The binder, a nanobody, covered a patch of β-strands and an adjoining loop on a DUF1488 domain-containing protein from Alcaligenaceae. This surface mixed aromatic and small hydrophobic side chains with acidic ones. All structures and binding effects here were predicted by computation, and none was measured.

Target sequence: MAAIWEIAVVEDGAVFWLETGHRYVACRCTTDVLRRVERSTGLSGVAALRAAEDELVEEASRRLAEREDLPLRLAYHD

Starting nanobody: QVQLQESGGGLVQAGGSLRLSCAASGGTDSIIKMAWFRQAPGKAREFAAGINVLSETTDYEDSVKGRFTISRDNAKNTMYLQMNSLKPEDTAVYYCAAGINPRSTSLSDPATYDYWGKGTQVTVSS

Numbering runs sequentially along each chain rather than by an antibody scheme. Each variant was built on, and compared with, the best design so far, called the working design.

## Variant 1: I32V

I32, in the binder's CDR1, rested against target W17. With I32V the modelled interface improved, and this became the working design. Valine kept the W17 contact, while binder R103 gained a hydrogen bond to target Y24. Removing one methyl group may have let the neighbouring loops settle more favorably.

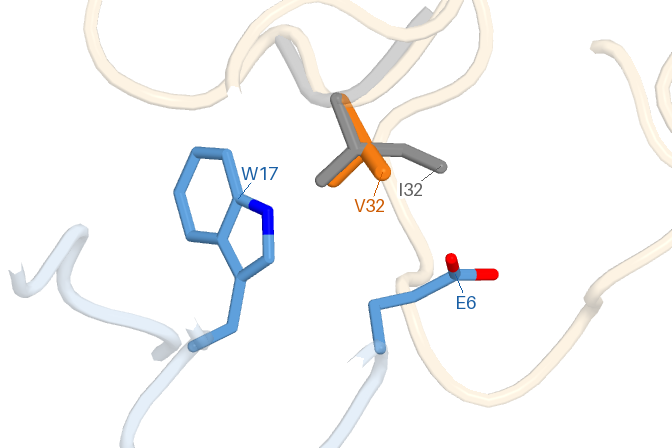
I32V beside target E6 and W17, with the old side chain in gray, the new one in orange and target residues in blue. Dashes in these pictures mark polar contacts in a single prediction; some don't hold up in repeat predictions, and the text doesn't count them.

## Variant 2: S30D/L54G/N101P

Binder S30 (CDR1) grazed target W17, L54 (CDR2) lay against target V15, F16, W17 and A26, and N101 (CDR3) hydrogen-bonded to target Y24. Predicted affinity fell sharply with S30D/L54G/N101P, and the set was dropped. No reliable binding position emerged. Glycine removed a hydrophobic side chain and proline a polar one, but no single replacement could be blamed.

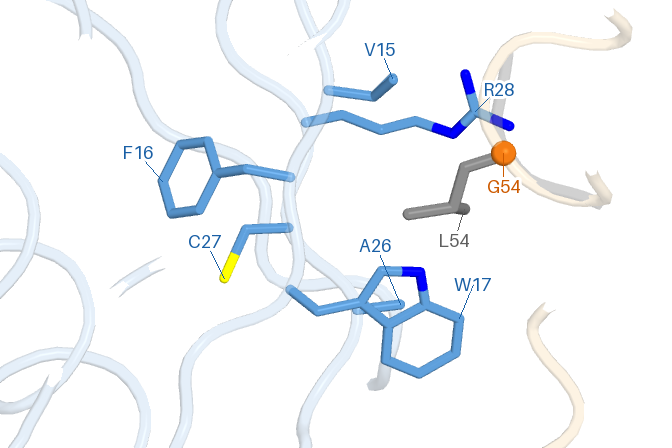
L54G, overlaid on the working design's pose, with target V15, F16, W17 and A26.

## Variant 3: L54F/R103Y/S104R

Besides L54 on its hydrophobic patch, this variant changed two CDR3 residues. R103 leaned on target W5, formed a salt bridge with E19 and hydrogen-bonded to Y24, while S104 brushed target E6. The combination was predicted to be severely damaging and was discarded. The nanobody could not be placed with confidence. Crowding at 54 and lost polar contacts at 103 were both plausible causes.

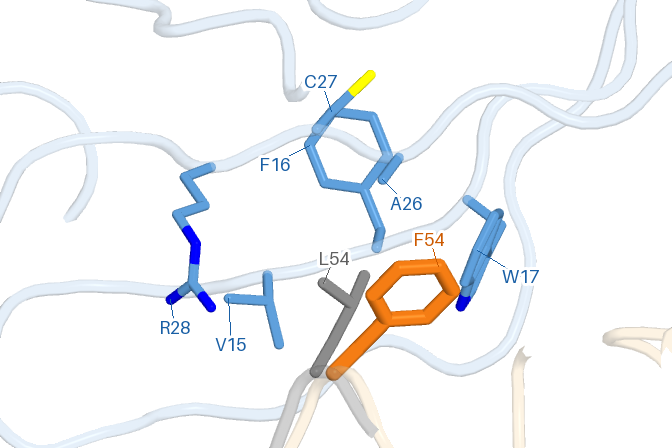
L54F, superimposed on the working design's pose, near target V15, F16, W17 and A26.

## Variant 4: R103I

R103I put a branched hydrocarbon in place of the binder arginine that touched target W5, E19 and Y24. The modelled interface deteriorated, so arginine stayed. Isoleucine still met W5 but could form neither the salt bridge nor the hydrogen bond, which probably explained the loss.

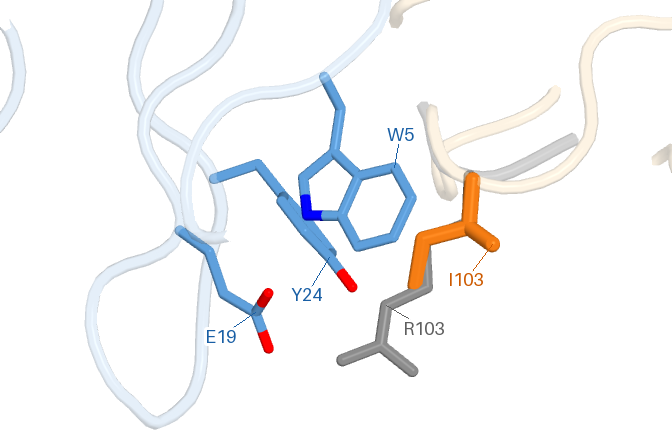
R103I with target W5, E19 and Y24.

## Variant 5: S55L

S55, in the binder's CDR2, lay just within reach of target A8, V10 and V15. Predicted affinity dropped steeply with S55L, which was rejected. No dependable arrangement of the complex was found. Although the surroundings were hydrophobic, there may have been too little room for leucine.

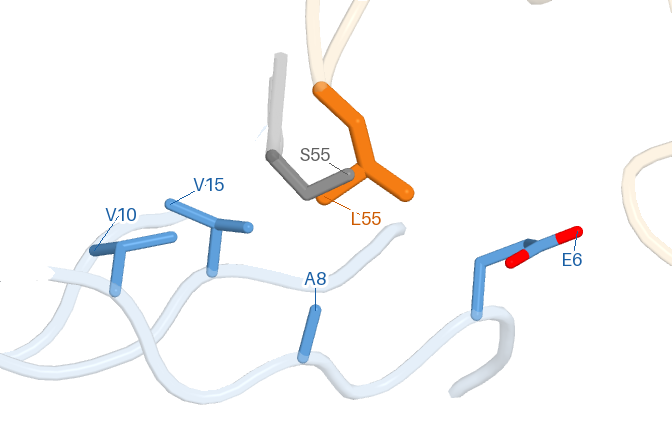
S55L among target E6, A8, V10 and V15.

## Variant 6: S104A

S104A removed the hydroxyl from a binder serine that only skimmed target E6. It was predicted to be tolerated but was not adopted. Alanine made no lasting target contact, and binder P102 lost its packing against E6, suggesting that neither contact mattered much.

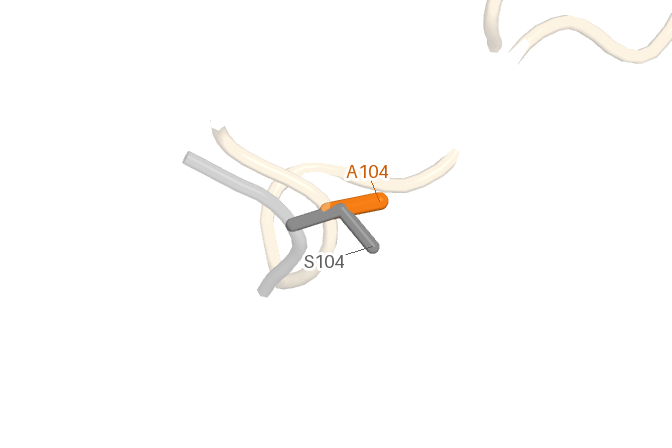
S104A, with no target residue close enough to be drawn.

## Variant 7: I100T

Binder I100, in CDR3, made only glancing contact with target Y24. I100T left predicted affinity about level, and the working design stood. Threonine touched Y24 just as lightly, so this position seemed too peripheral for the added polarity to matter.

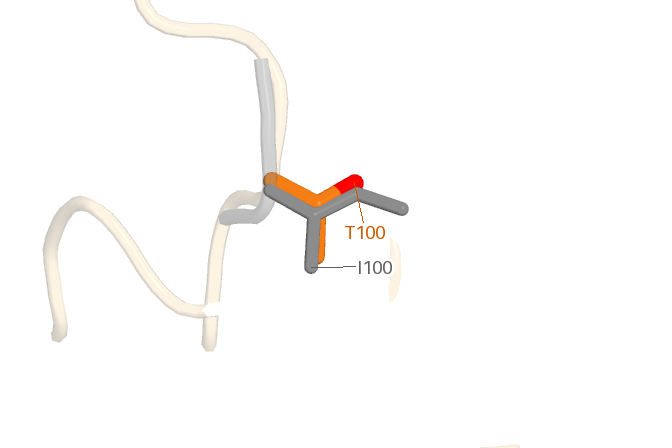
I100T, with no target residue near enough to show.

## Variant 8: V32P/S55L/I100T

Binder V32 sat against target W17, S55 bordered target A8, V10 and V15, and I100 grazed target Y24. With all three replaced, the modelled interface deteriorated badly, and the variant was set aside. It had no convincing docked position. S55L had done the same alone and could have accounted for this, leaving the effect of proline unknown.

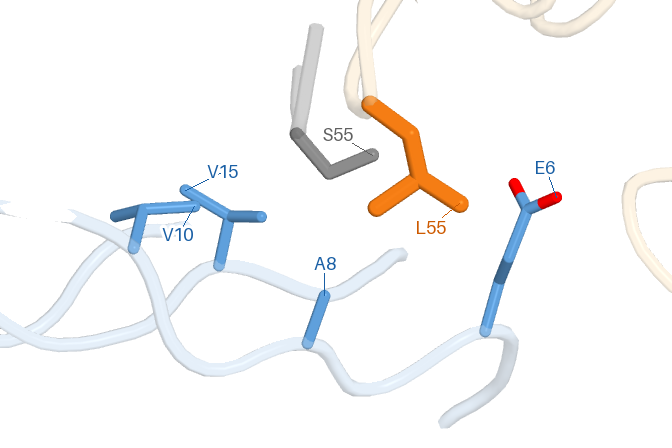
S55L in the triple variant, with target E6, A8, V10 and V15.

## Variant 9: R103A

R103A cut the binder side chain spanning target W5, E19 and Y24 back to a methyl group. Predicted affinity fell, and arginine was retained. As with isoleucine, only the W5 contact survived, so hydrophobic packing alone appeared insufficient here.

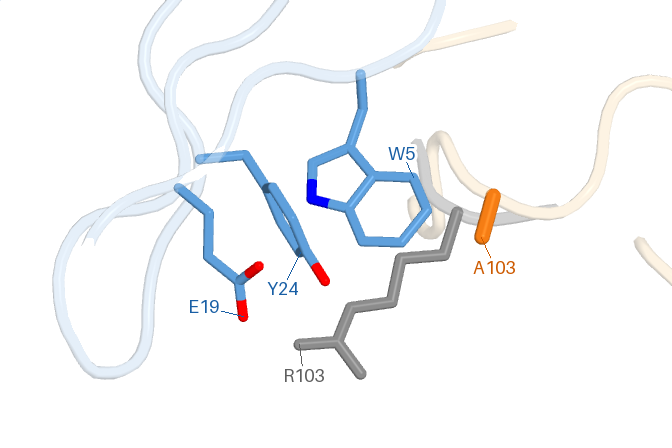
R103A facing target W5, E19 and Y24.

## Variant 10: N52Y

N52, in the binder's CDR2, hydrogen-bonded to target E6. N52Y was predicted to be advantageous and entered the working design. Tyrosine packed against E6 instead, while binder P102 gave up its contact with that residue. A broad ring against the glutamate side chain may have been worth more than a hydrogen bond that water could also supply.

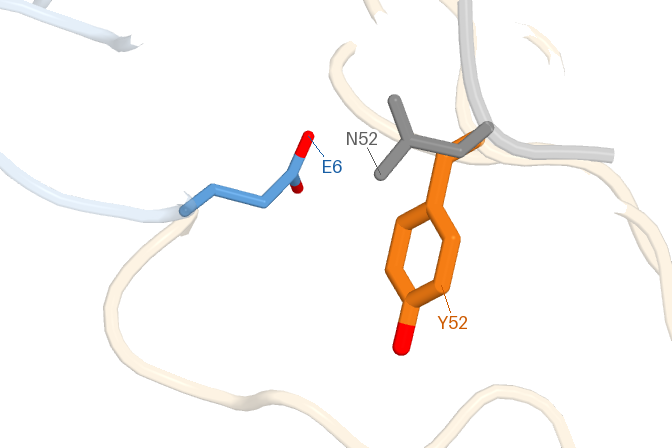
N52Y next to target E6.

## Variant 11: I100V

I100V shortened the binder residue at the fringe of target Y24. The modelled interface was essentially unchanged, and isoleucine was kept. Valine made the same faint contact, agreeing with threonine that this position probably contributed little.

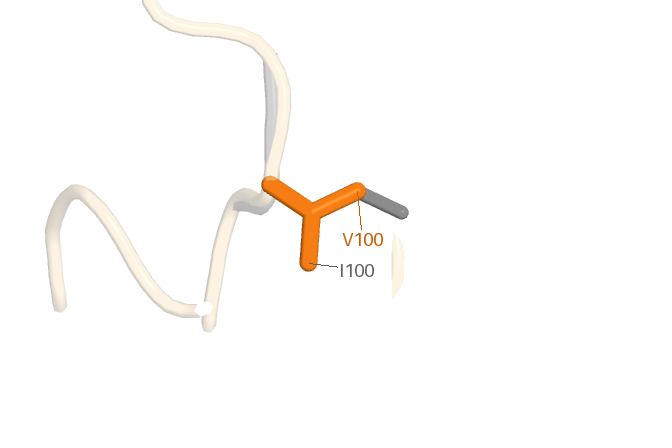
I100V, with no target residue within drawing range.

## Variant 12: L54Y

Binder L54 nestled against target V15, F16, W17 and A26, and its backbone now also hydrogen-bonded to target R28. L54Y caused a large fall in predicted affinity and was not kept. Tyrosine reached target C27 and P71 but lost F16 and the R28 bond. The longer, flat side chain probably could not seat where leucine had, and shifted the backbone.

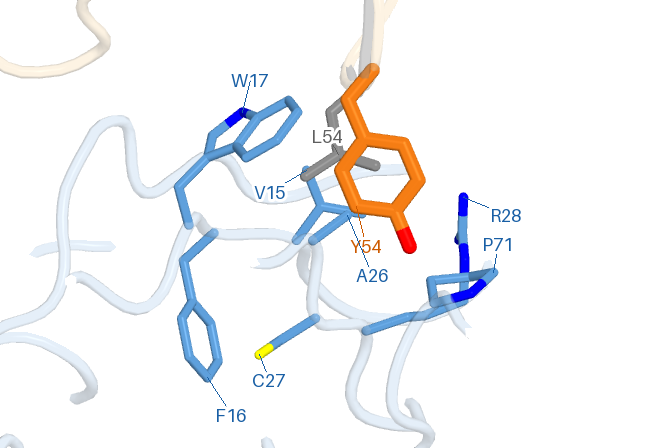
L54Y with target V15, F16, W17, A26, C27, R28 and P71.

## Variant 13: L54W

L54W placed tryptophan at the same binder position, where leucine covered target V15, F16, W17 and A26 and the backbone engaged R28. It was predicted to be highly damaging, and leucine remained. No trustworthy complex was obtained. Together with tyrosine, this suggested a site that selected for shape as well as hydrophobicity.

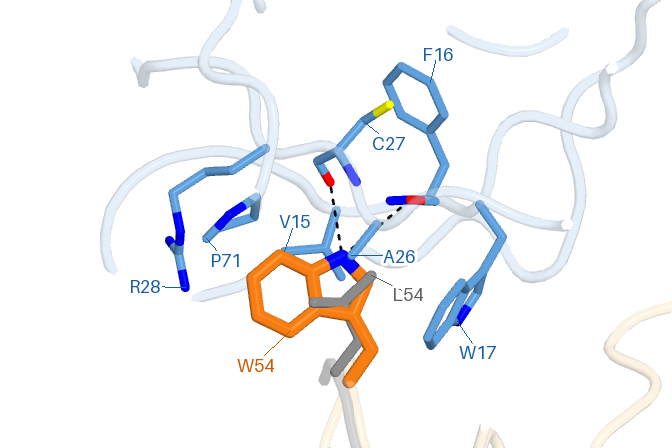
L54W near target V15, F16, W17, A26 and R28.

## Variant 14: K33R/T57R/P110E

None of binder K33 (CDR1), T57 (CDR2) or P110 (CDR3) had a persistent target contact. Predicted affinity rose with K33R/T57R/P110E, and all three were carried forward. R57 hydrogen-bonded to the backbone of target V9, R33 lightly touched target E6, and E110 stayed clear. Arginine's long reach to a strand backbone offered a plausible explanation, but no replacement was tested alone.

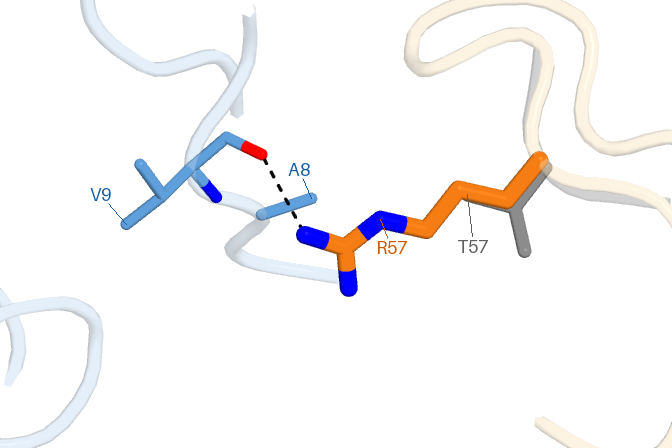
T57R beside target A8 and V9.

## Variant 15: V32W

V32W exchanged the compact binder residue on target W17 for a large aromatic one. The modelled interface deteriorated greatly, so valine stayed. Tryptophan touched both E6 and W17, but the hydrogen bonds from binder L54 to target R28 and from binder R103 to target Y24 disappeared. Its bulk probably displaced the other loops, mirroring the gain seen when isoleucine shrank to valine.

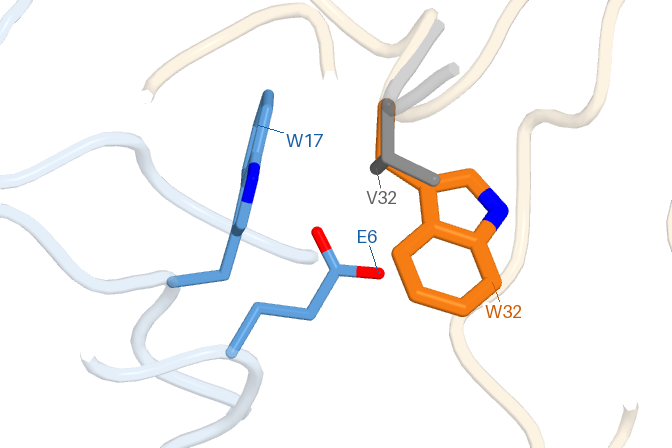
V32W with target E6 and W17.

## Variant 16: R103K

R103K kept a positive charge where the binder arginine met target W5, E19 and Y24. It was predicted to be tolerated, with no gain to carry forward. Lysine preserved the W5 contact and the E19 salt bridge, and packed against Y24 instead of hydrogen-bonding to it. Length and charge probably let it do what isoleucine and alanine could not.

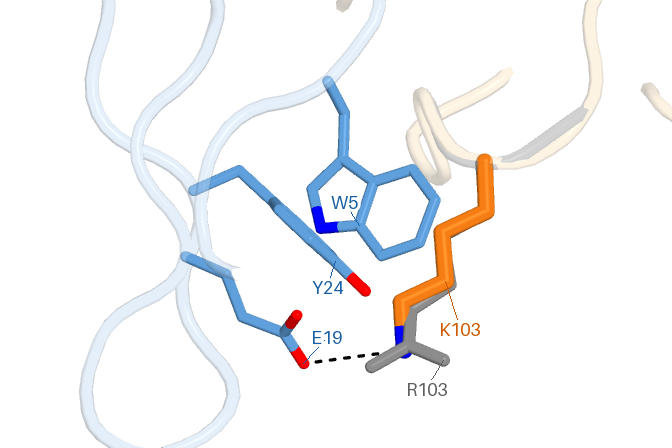
R103K alongside target W5, E19 and Y24.

## Variant 17: N101D

By this stage binder N101 only brushed target Y24. Predicted affinity held roughly steady with N101D, and the working design was unchanged. Aspartate kept that slight contact, but binder R103 lost its salt bridge to target E19, perhaps through competition from the new negative charge. The contacts did not explain why this cost so little, but the salt bridge seemed dispensable when lost alone.

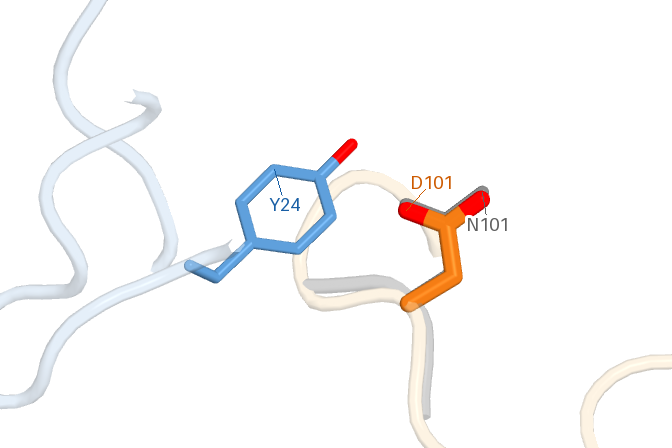
N101D near target Y24.

## What the predictions favor

The best design was variant 14, carrying I32V/K33R/N52Y/T57R/P110E. Its predicted binding was far better than that of the start, although the modelled interface was only moderately certain.

Final nanobody: QVQLQESGGGLVQAGGSLRLSCAASGGTDSIVRMAWFRQAPGKAREFAAGIYVLSERTDYEDSVKGRFTISRDNAKNTMYLQMNSLKPEDTAVYYCAAGINPRSTSLSDEATYDYWGKGTQVTVSS

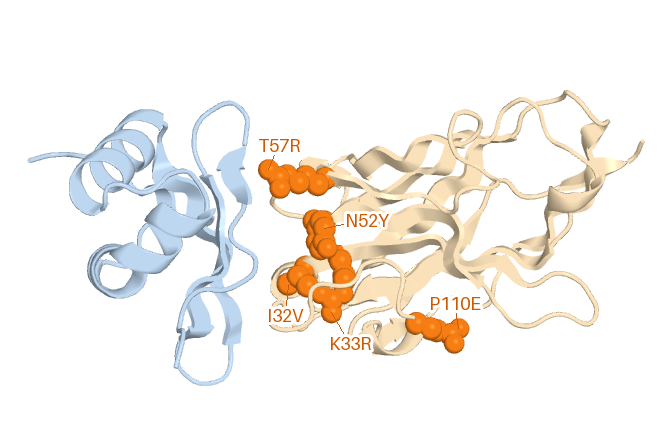
The whole final complex, with the target in pale blue, the binder in pale orange and the side chains that differ from the start as orange spheres.

The predictions favored a close-fitting hydrophobic centre around target W17. Binder position 54 suited leucine, covering target V15, F16, W17 and A26 with its backbone bonded to R28. Position 32 suited a compact valine against W17. Binder P102, never varied, lay against target W5, W17 and Y24.

Around that centre, they favored tyrosine at binder position 52 against target E6, and a long, positive side chain at 103, either arginine or lysine, spanning target W5, E19 and Y24. R57 added a bond to the target V9 backbone, though its benefit was never separated from R33 and E110. Positions 100, 101 and 104 accepted modest replacements.

The predictions argued most strongly against added bulk in CDR1 and CDR2: tryptophan at 32, tyrosine or tryptophan at 54, and leucine for the small serine at 55. Nonpolar residues at 103 were also unfavorable, though less severely.